Side-chain swaps in a minibinder designed against an actinomycete MmyB-like protein

The target was the MmyB-like transcription regulator ligand binding domain-containing protein from Actinomycetes.

Target sequence: MDLDAVTAGPAFVRNGRLDLLAANQLARAFYAEVYAQPHHGANIARFTFLDGRAHRFYPDWEQAADVCVAILRTQAGRDPHDKDLHDLVGELSTRSDEFRRRWGAHDVRHHDTGAKNFHHHVVGDLTLAYEGLEMAAEPGLTLTIYTAEPGSPCEDALRLLASWAASQETDTEARNTVAEGSTS

Starting binder sequence: SLVEEYKREVEELEKAITSAKANGDDTSEIAAAAINLIVAILKNAGGNLSPEDKEAIERAKRIIEWAIS

Structure prediction before any mutation:
């Protein structure tokens, strides 16, 4: 039986502050550099503005940065008393001239729909279609799904990403097993 | 049928999230499975969601919301 549904691509839930709250295995592998950030949890805006690897991951970094600011501004308008958002904006403004400039510019940019380009540190270039589903629990909570065109080189890159993701889980389990055996 | 399979899968995930929350267990794998179920339904429907597909998606969304709460 052919289970091609497994090739559906990275899918994840983020809130209006761009925190990654849930993800399938492929999304965790896709965003591996976002999840590698210490002590703050996985946040797309922190990665985009504060991690130098973001300029490689987003070939059009300027567009990615503008989208981040637009989402954060929407959240600020939605809930002006969101303390976690204020803390995030304060951090980004302090640590990133690019964020501070964009936050203060008052430019309104609409979100682009359609294909987005990425450069993944393991699998290389990816062009993925974006789809978003609103979640009911809070405004701004969104399930995002990236997909590849069937038969494209990007579909092969996603299969490679899935294989790498599976190998990472095997390595983690092997480490845990060795650690448990060592202490027993 | 796919509809019955989706219904069975969401029921299993509802039992799993209920148990995990009651025990304070990690919910990450349950959330990932619920995400995968939504993706599978959307892919197979090709834009033509049945009422049963929509119900399964809404139930899976609630599982994810509970998992991350």
């Amino acid at each position: 039986m052919d289970l091609d549904a497994v090739t559906a691509g990275p899918a994840f839930v983020r809130n209006g502050r761009l925190d990654l709250l849930a993800a399938n295995q492929l999304a965790r592998a896709f965003y591996a550099e976002v999840y590698a950030q210490p002590h703050h949890g996985a946040n797309i805006a922190r990665f985009t503005f504060l991690d130098g690897r973001a300029h490689r991951f987003y070939p059009d970094w300027e567009q990615a940065a503008d989208v981040c600011v637009a989402i954060l501004r929407t959240q600020a308008g939605r809930d002006p008393h969101d303390k976690d958002l204020h803390d995030l904006v304060g951090e980004l403004s302090t640590r990133s001239d690019e964020f501070r400039r964009r936050w203060g510019a008052h430019d309104v940019r609409h979100h682009d729909t359609g294909a987005k380009n990425f450069h993944h540190h393991v699998v290389g270039d990816l062009t993925l279609a974006y789809e978003g589903l609103e979640m009911a629990a809070e405004p701004g909570l969104t399930l995002t799904i990236y997909t590849a065109e069937p038969g494209s080189p990007c579909e092969d890159a996603l299969r490679l990403l899935a294989s790498w993701a599976a190998s990472q889980e095997t390595d983690t389990e092997a480490r845990n097993t060795v650690a448990e055996g060592s202490t027993s | 049928s796919l509809v019955e399979e989706y219904k069975r899968e969401v029921e299993e995930l509802e039992k799993a999230i209920t148990s995990a929350k009651a025990n304070g267990d990690d919910t990450s794998e349950i959330a990932a499975a619920a995400i995968n179920l939504i993706v599978a339904i959307l892919k197979n429907a090709g834009g033509n969601l049945s009422p049963e597909d929509k119900e399964a998606i809404e139930r899976a969304k609630r599982i994810i919301e509970w998992a991350i709460s």

All structures and changes in binding described here were predicted by computer, and none was measured in the laboratory.

(1) In the variant with lysine in place of Glu29, valine in place of Ile38 and alanine in place of Val39, predicted binding was far weaker than in the starting design. All three sat in the binder's second helix. Glu29 had lain near the like charge of the target's Glu169, but lysine found no lasting partner. In a new pose, position 38 traded the target's Leu143 for Glu131, and position 39 kept Ile145 but lost Ala8. The shorter side chains may have underfilled this nonpolar surface, though no swap could be blamed individually.

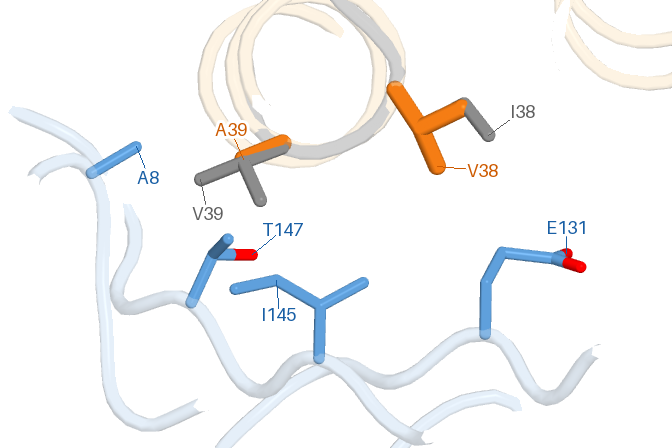
Alanine in place of Val39 and valine in place of Ile38 near the target's Ala8, Glu131 and Ile145, with the old binder laid onto the new pose, old side chains gray, new ones orange and target residues blue. The close-ups each come from a single predicted structure, whose polar contacts are dashed; the description keeps to bonds found in a majority of the models.

(2) When leucine in place of Ala31, aspartate in place of Ile38 and arginine in place of Lys43 were introduced, the modelled complex was much weaker. Originally Ala31 had grazed the target's Ala22, Ile38 had rested on Leu143, and Lys43 had hydrogen-bonded to Thr7. The variant could not be placed reliably. Burying a carboxylate against leucine is costly, making aspartate a plausible but unproven cause.

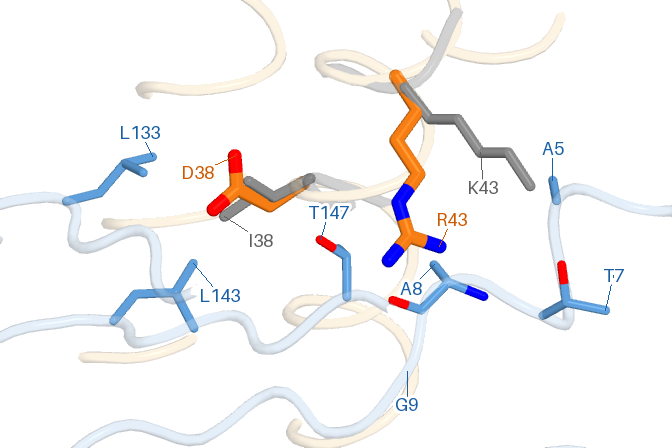
Arginine in place of Lys43 and aspartate in place of Ile38, overlaid on the earlier pose near the target's Thr7, Ala8, Leu133 and Leu143.

(3) Arginine in place of Lys7 strengthened the predicted interaction, and this variant became the current lead. Neither side chain, in the binder's first helix, touched the target consistently. Elsewhere the binder's Lys61 gained a contact with the target's Leu133, but the contacts did not explain how the swap helped.

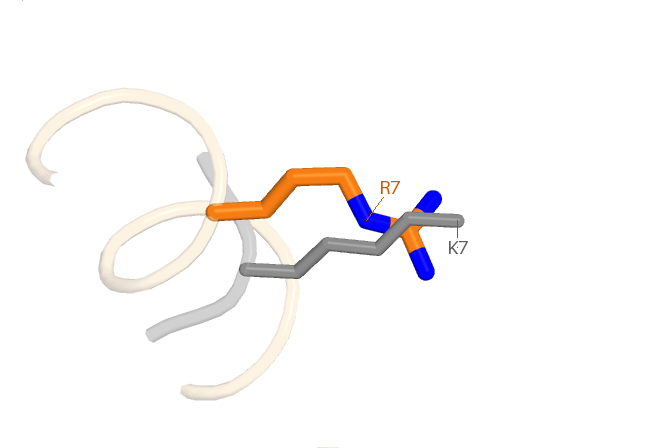
Arginine in place of the binder's Lys7, with no target residue near enough to draw.

(4) Combining phenylalanine in place of Tyr6, methionine in place of Val39 and isoleucine in place of Ala56 was a large loss for predicted binding relative to the current lead. Binder positions 6 and 56 made no stable contact before or after. Methionine kept valine's target partners, Ala8 and Ile145, and also reached Val6, Gly9 and Thr147, but the binder adopted another pose. The longer side chain may have displaced the second helix.

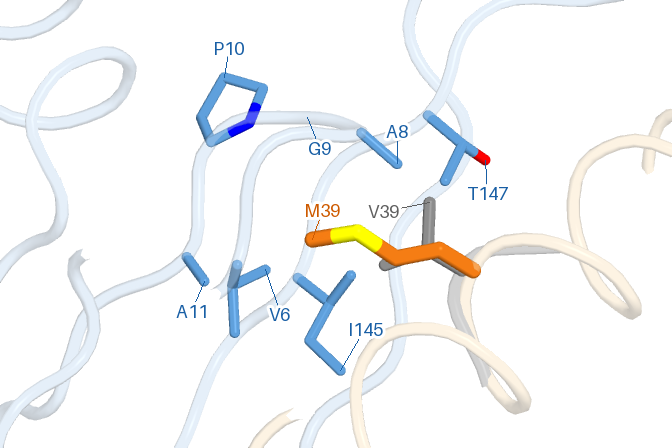
Methionine in place of Val39 among the target's Val6, Ala8, Gly9, Ile145 and Thr147, with the old binder laid onto the new pose.

(5) Giving the binder phenylalanine in place of Tyr6, threonine in place of Glu9 and methionine in place of Val39 was expected to make binding far weaker. Neither first-helix position engaged the target with its old or new residue. Methionine again spread beyond the target's Ala8 and Ile145 to Val6, Gly9 and Thr147 in an altered pose. Suspicion fell on it, although the phenylalanine was also shared with the previous variant.

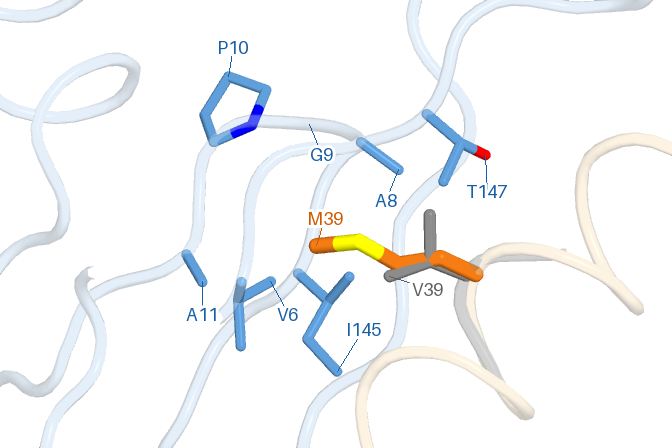
Methionine in place of Val39 beside the target's Val6, Ala8, Ile145 and Thr147, with the old binder superposed on the new pose.

(6) With isoleucine in place of Ala32, arginine in place of Lys61 and lysine in place of Ile64, computed binding fell steeply. Ala32 had only brushed the target's Ala23, Asn24 and Arg28. From the third helix, Lys61 had lain against the target's Leu133 and Met135 and hydrogen-bonded to the Glu134 backbone, while Ile64 also covered Met135. No dependable arrangement emerged for the variant. Crowding at position 32 or a charge against the target's methionine could each have contributed.

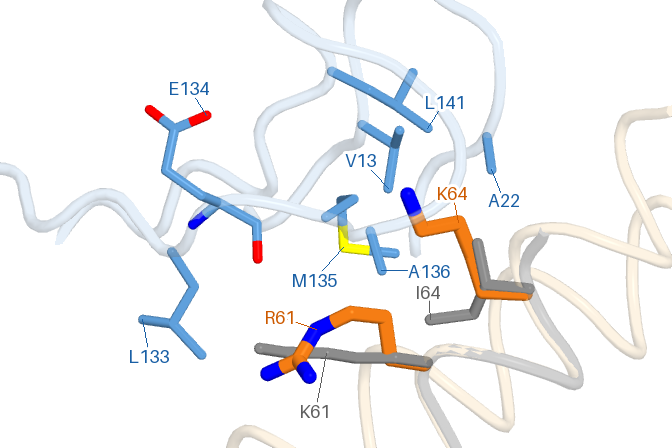
Arginine in place of Lys61 and lysine in place of Ile64, overlaid on the earlier pose beside the target's Leu133, Glu134 and Met135.

(7) In the variant carrying only methionine in place of Val39, the predicted association was far weaker than in the current lead. The side chain again added the target's Val6 and Gly9 to Ala8 and Ile145, and the pose again changed. This swap was therefore sufficient for a large loss, and could account for variants 4 and 5. Touching more of the target did not help, probably because a compact valine let the helix sit where methionine could not.

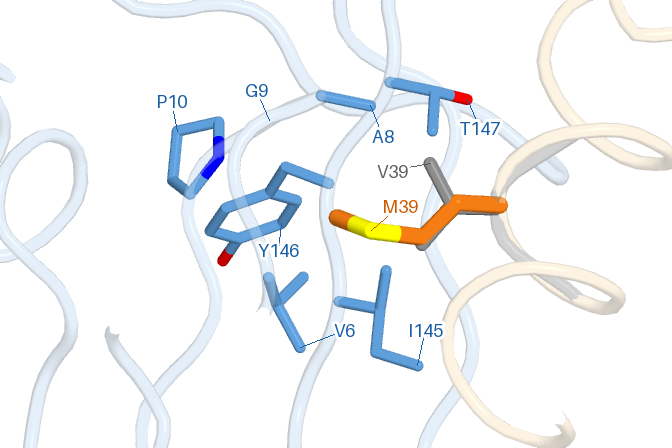
Methionine in place of Val39 near the target's Val6, Ala8, Gly9 and Ile145, with the old binder laid onto the new pose.

(8) When aspartate in place of Glu29, tyrosine in place of Ile35 and methionine in place of Asn36 were introduced, the predicted complex was much looser. In the current lead, Glu29 formed a salt bridge with the target's Arg28, despite the nearby Glu169. Ile35 nestled among the target's Ala11, Ala22, Ala23, Asn24 and Leu143, and Asn36 hydrogen-bonded to Asn24. The variant had no trustworthy placement. A shorter acid, a bulky ring and the removal of a hydrogen-bonding amide were all possible causes.

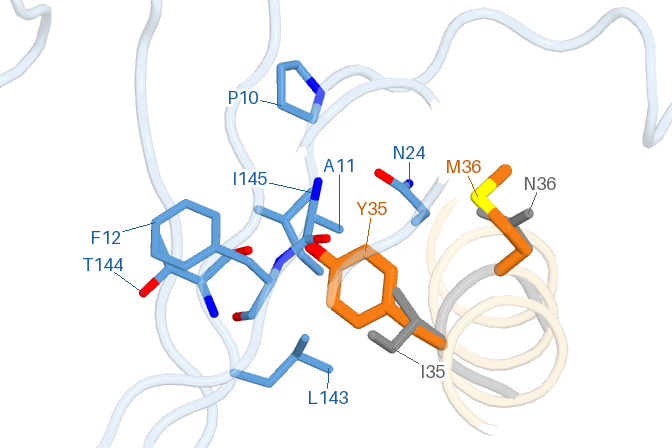
Tyrosine in place of Ile35 and methionine in place of Asn36, overlaid on the earlier pose near the target's Ala11, Asn24 and Leu143.

(9) Serine in place of Ala33 left the predicted interaction essentially alone, and the current lead was retained. Although in the second helix, this position made no persistent target contact with either residue, which probably explained why a small hydroxyl was tolerated.

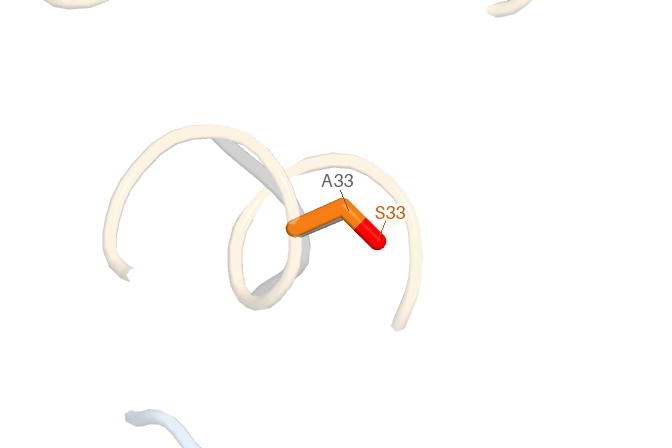
Serine in place of the binder's Ala33, with no target residue within drawing range.

(10) Arginine in place of Ile35 was a severe loss for computed binding. Isoleucine had occupied the largely nonpolar patch formed by the target's Ala11, Ala22, Ala23, Asn24 and Leu143, whereas with arginine no binding mode could be assigned with confidence. The patch offered no acidic partner, and presumably could not accommodate a long, charged side chain.

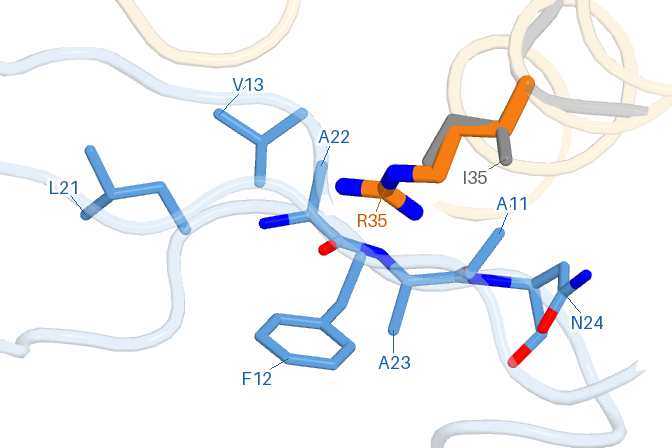
Arginine in place of Ile35, overlaid on the earlier pose among the target's Ala11, Val13, Ala22, Ala23 and Asn24.

(11) Putting glutamate in place of Lys61 was expected to weaken binding greatly. Glutamate still touched the target's Leu133, but lost lysine's contact with Met135 and its hydrogen bond to the Glu134 backbone, and lay near the like-charged Glu131. The binder shifted: its Asn36 met the target's Val6, while its Ile35 left Asn24 and its Leu42 left Leu133. Charge repulsion and the missing hydrogen-bond donor were likely reasons.

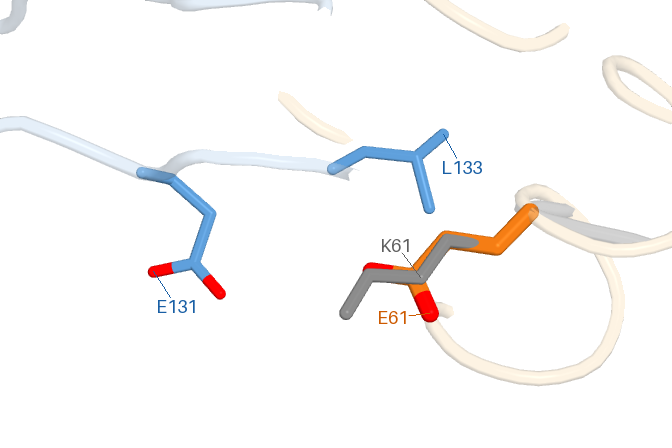
Glutamate in place of Lys61 beside the target's Glu131 and Leu133, with the old binder laid onto the new pose.

(12) With proline in place of Glu29, asparagine in place of Glu65 and valine in place of Ile68, predicted binding dropped sharply. The pose changed, and the salt bridge to the target's Arg28 disappeared. Glu65 had hydrogen-bonded to the target backbone at Ala136 and Ala137, whereas asparagine bonded at Glu134 and Ala136. Position 68 left the target's Leu21 and Leu141 for Met1 and Met135. The shorter residues may have misaligned the third helix, but their effect could not be separated from that of proline.

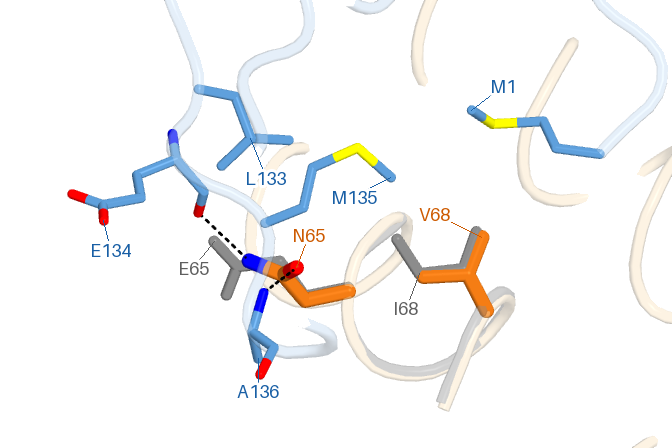
Asparagine in place of Glu65 and valine in place of Ile68 near the target's Met1, Glu134, Met135 and Ala136, with the old binder laid onto the new pose.

(13) In the variant with tyrosine in place of Glu65, modelled binding was far weaker than in the current lead. The ring lay against the target's Ala137, Glu138 and Leu141, but gave up Met135 and the backbone hydrogen bonds to Ala136 and Ala137. As the binder shifted, its Glu29 lost the target's Arg28 and its Ile35 lost Ala11. This target loop appeared to need a polar partner for its backbone more than an aromatic cover.

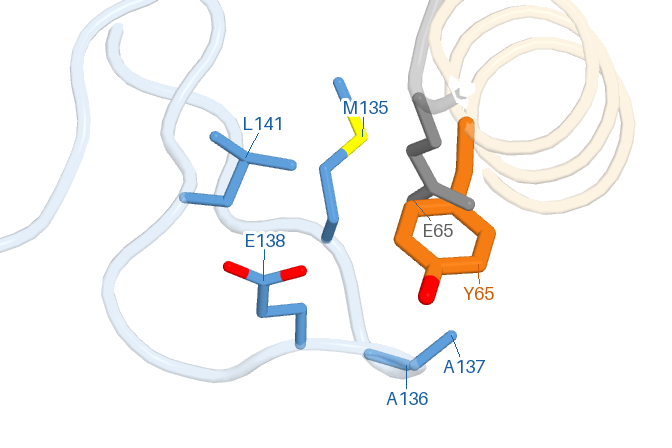
Tyrosine in place of Glu65 alongside the target's Met135, Ala136, Ala137, Glu138 and Leu141.

(14) When threonine in place of Ile35 was introduced, the computed complex was much weaker. Threonine retained only the target's Ala11, losing Ala22, Ala23, Asn24 and Leu143. The binder's Glu29 and Lys61 also lost the target's Arg28 and Leu133, respectively, though its Glu65 drew against Ala136. Threonine branches like isoleucine, but was probably too small and polar to fill the site.

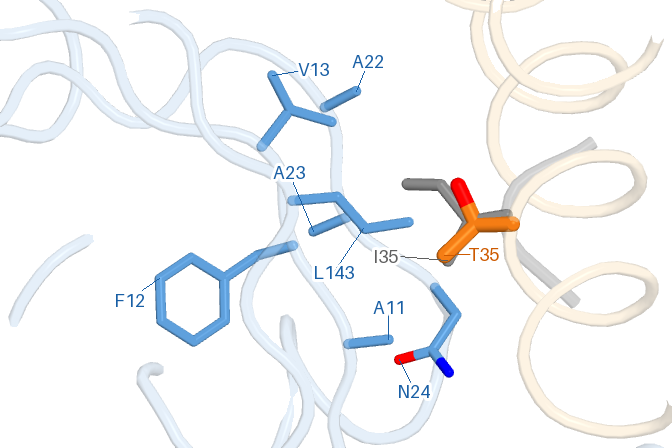
Threonine in place of Ile35 facing the target's Ala11, Ala22, Ala23, Asn24 and Leu143.

(15) Together, phenylalanine in place of Tyr6, serine in place of Ala33 and glutamate in place of Leu49 strengthened the predicted interaction, and all three were carried into a new lead. Phenylalanine met the target's Leu3, a nonpolar pairing that tyrosine had not maintained. Binder positions 33 and 49, the latter in a loop, still had no regular target partner. The new contact offered an explanation, and serine alone had been neutral, but the gain could not be assigned to one swap. Phenylalanine had previously appeared only alongside methionine at position 39, which may have masked any benefit.

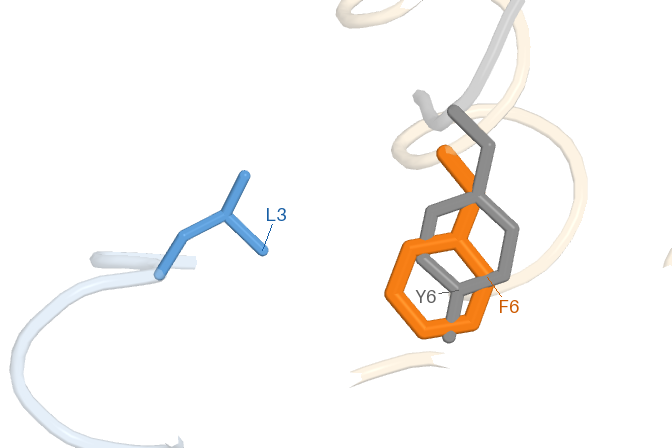
Phenylalanine in place of the binder's Tyr6, next to the target's Leu3.

(16) Arginine in place of Lys43 was roughly neutral for predicted binding and was not kept. In the current lead, lysine only skimmed the target's Ala8. Arginine lay against the target's Thr7 and hydrogen-bonded to its backbone, and the binder's Ala40 gained a contact with the target's Leu3. These additions brought no clear benefit, perhaps because ordering a flexible side chain offset them. The result also made arginine an unlikely cause of the loss in variant 2.

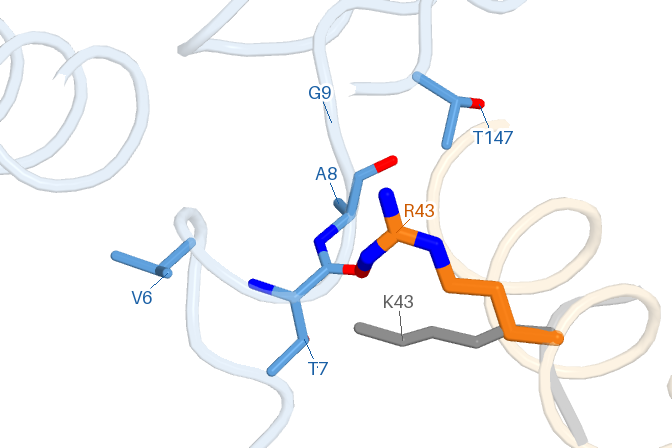
Arginine in place of Lys43 near the target's Val6, Thr7, Ala8 and Gly9.

(17) Placing tryptophan in the binder instead of Ile35 was expected to make binding far weaker. Isoleucine's fit against the target's Ala11, Ala22, Ala23, Asn24 and Leu143 gave way to a complex with no reliable geometry. The indole was probably too bulky. Taken with arginine, threonine and the tyrosine-containing variant, this suggested a site selective for both size and nonpolar character.

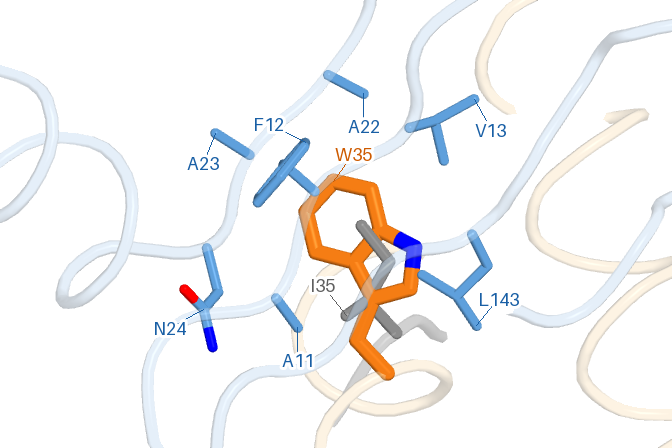
Tryptophan in place of Ile35 among the target's Ala11, Val13, Ala22, Ala23, Asn24 and Leu143.

The best design overall was variant 15, which carried phenylalanine in place of Tyr6, arginine in place of Lys7, serine in place of Ala33 and glutamate in place of Leu49. It was predicted to bind far better than the starting design, with a confidently modelled interface.

Final binder sequence: SLVEEFRREVEELEKAITSAKANGDDTSEIAASAINLIVAILKNAGGNESPEDKEAIERAKRIIEWAIS

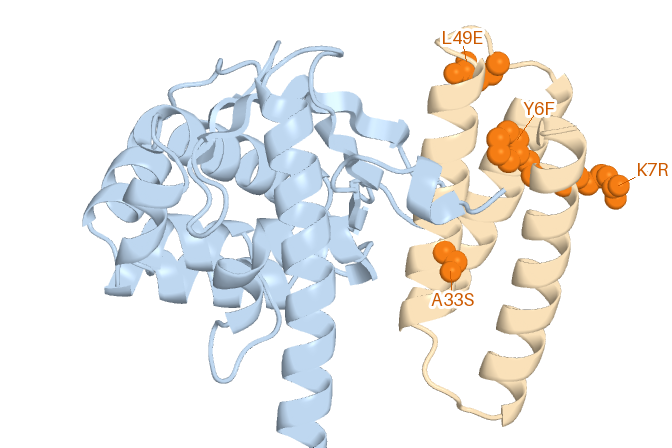
The whole final complex, with the target pale blue, the binder pale orange and side chains that differ from the start shown as orange spheres.

For this target, the predictions favored preserving the binding face of the second and third helices. The best-supported preferences were a medium-sized aliphatic residue, isoleucine, at binder position 35 against the target's Ala11, Ala22, Ala23 and Leu143; a compact valine at 39 against Ile145; lysine at 61 for the Glu134 backbone; and glutamate at 65 for the Ala136 and Ala137 backbone. The binder's Ile38, Leu42, Ile64 and Ile68 supplied further nonpolar cover, while its Glu29 and Asn36 paired with the target's Arg28 and Asn24, although none of these was varied alone.

The predictions disfavored charged, small polar or aromatic residues at binder position 35, methionine at 39, an acid at 61 and tyrosine at 65. The gains came from swaps outside this central face, in a design whose first helix met the target's N-terminus, with the binder's Phe6 against the target's Leu3.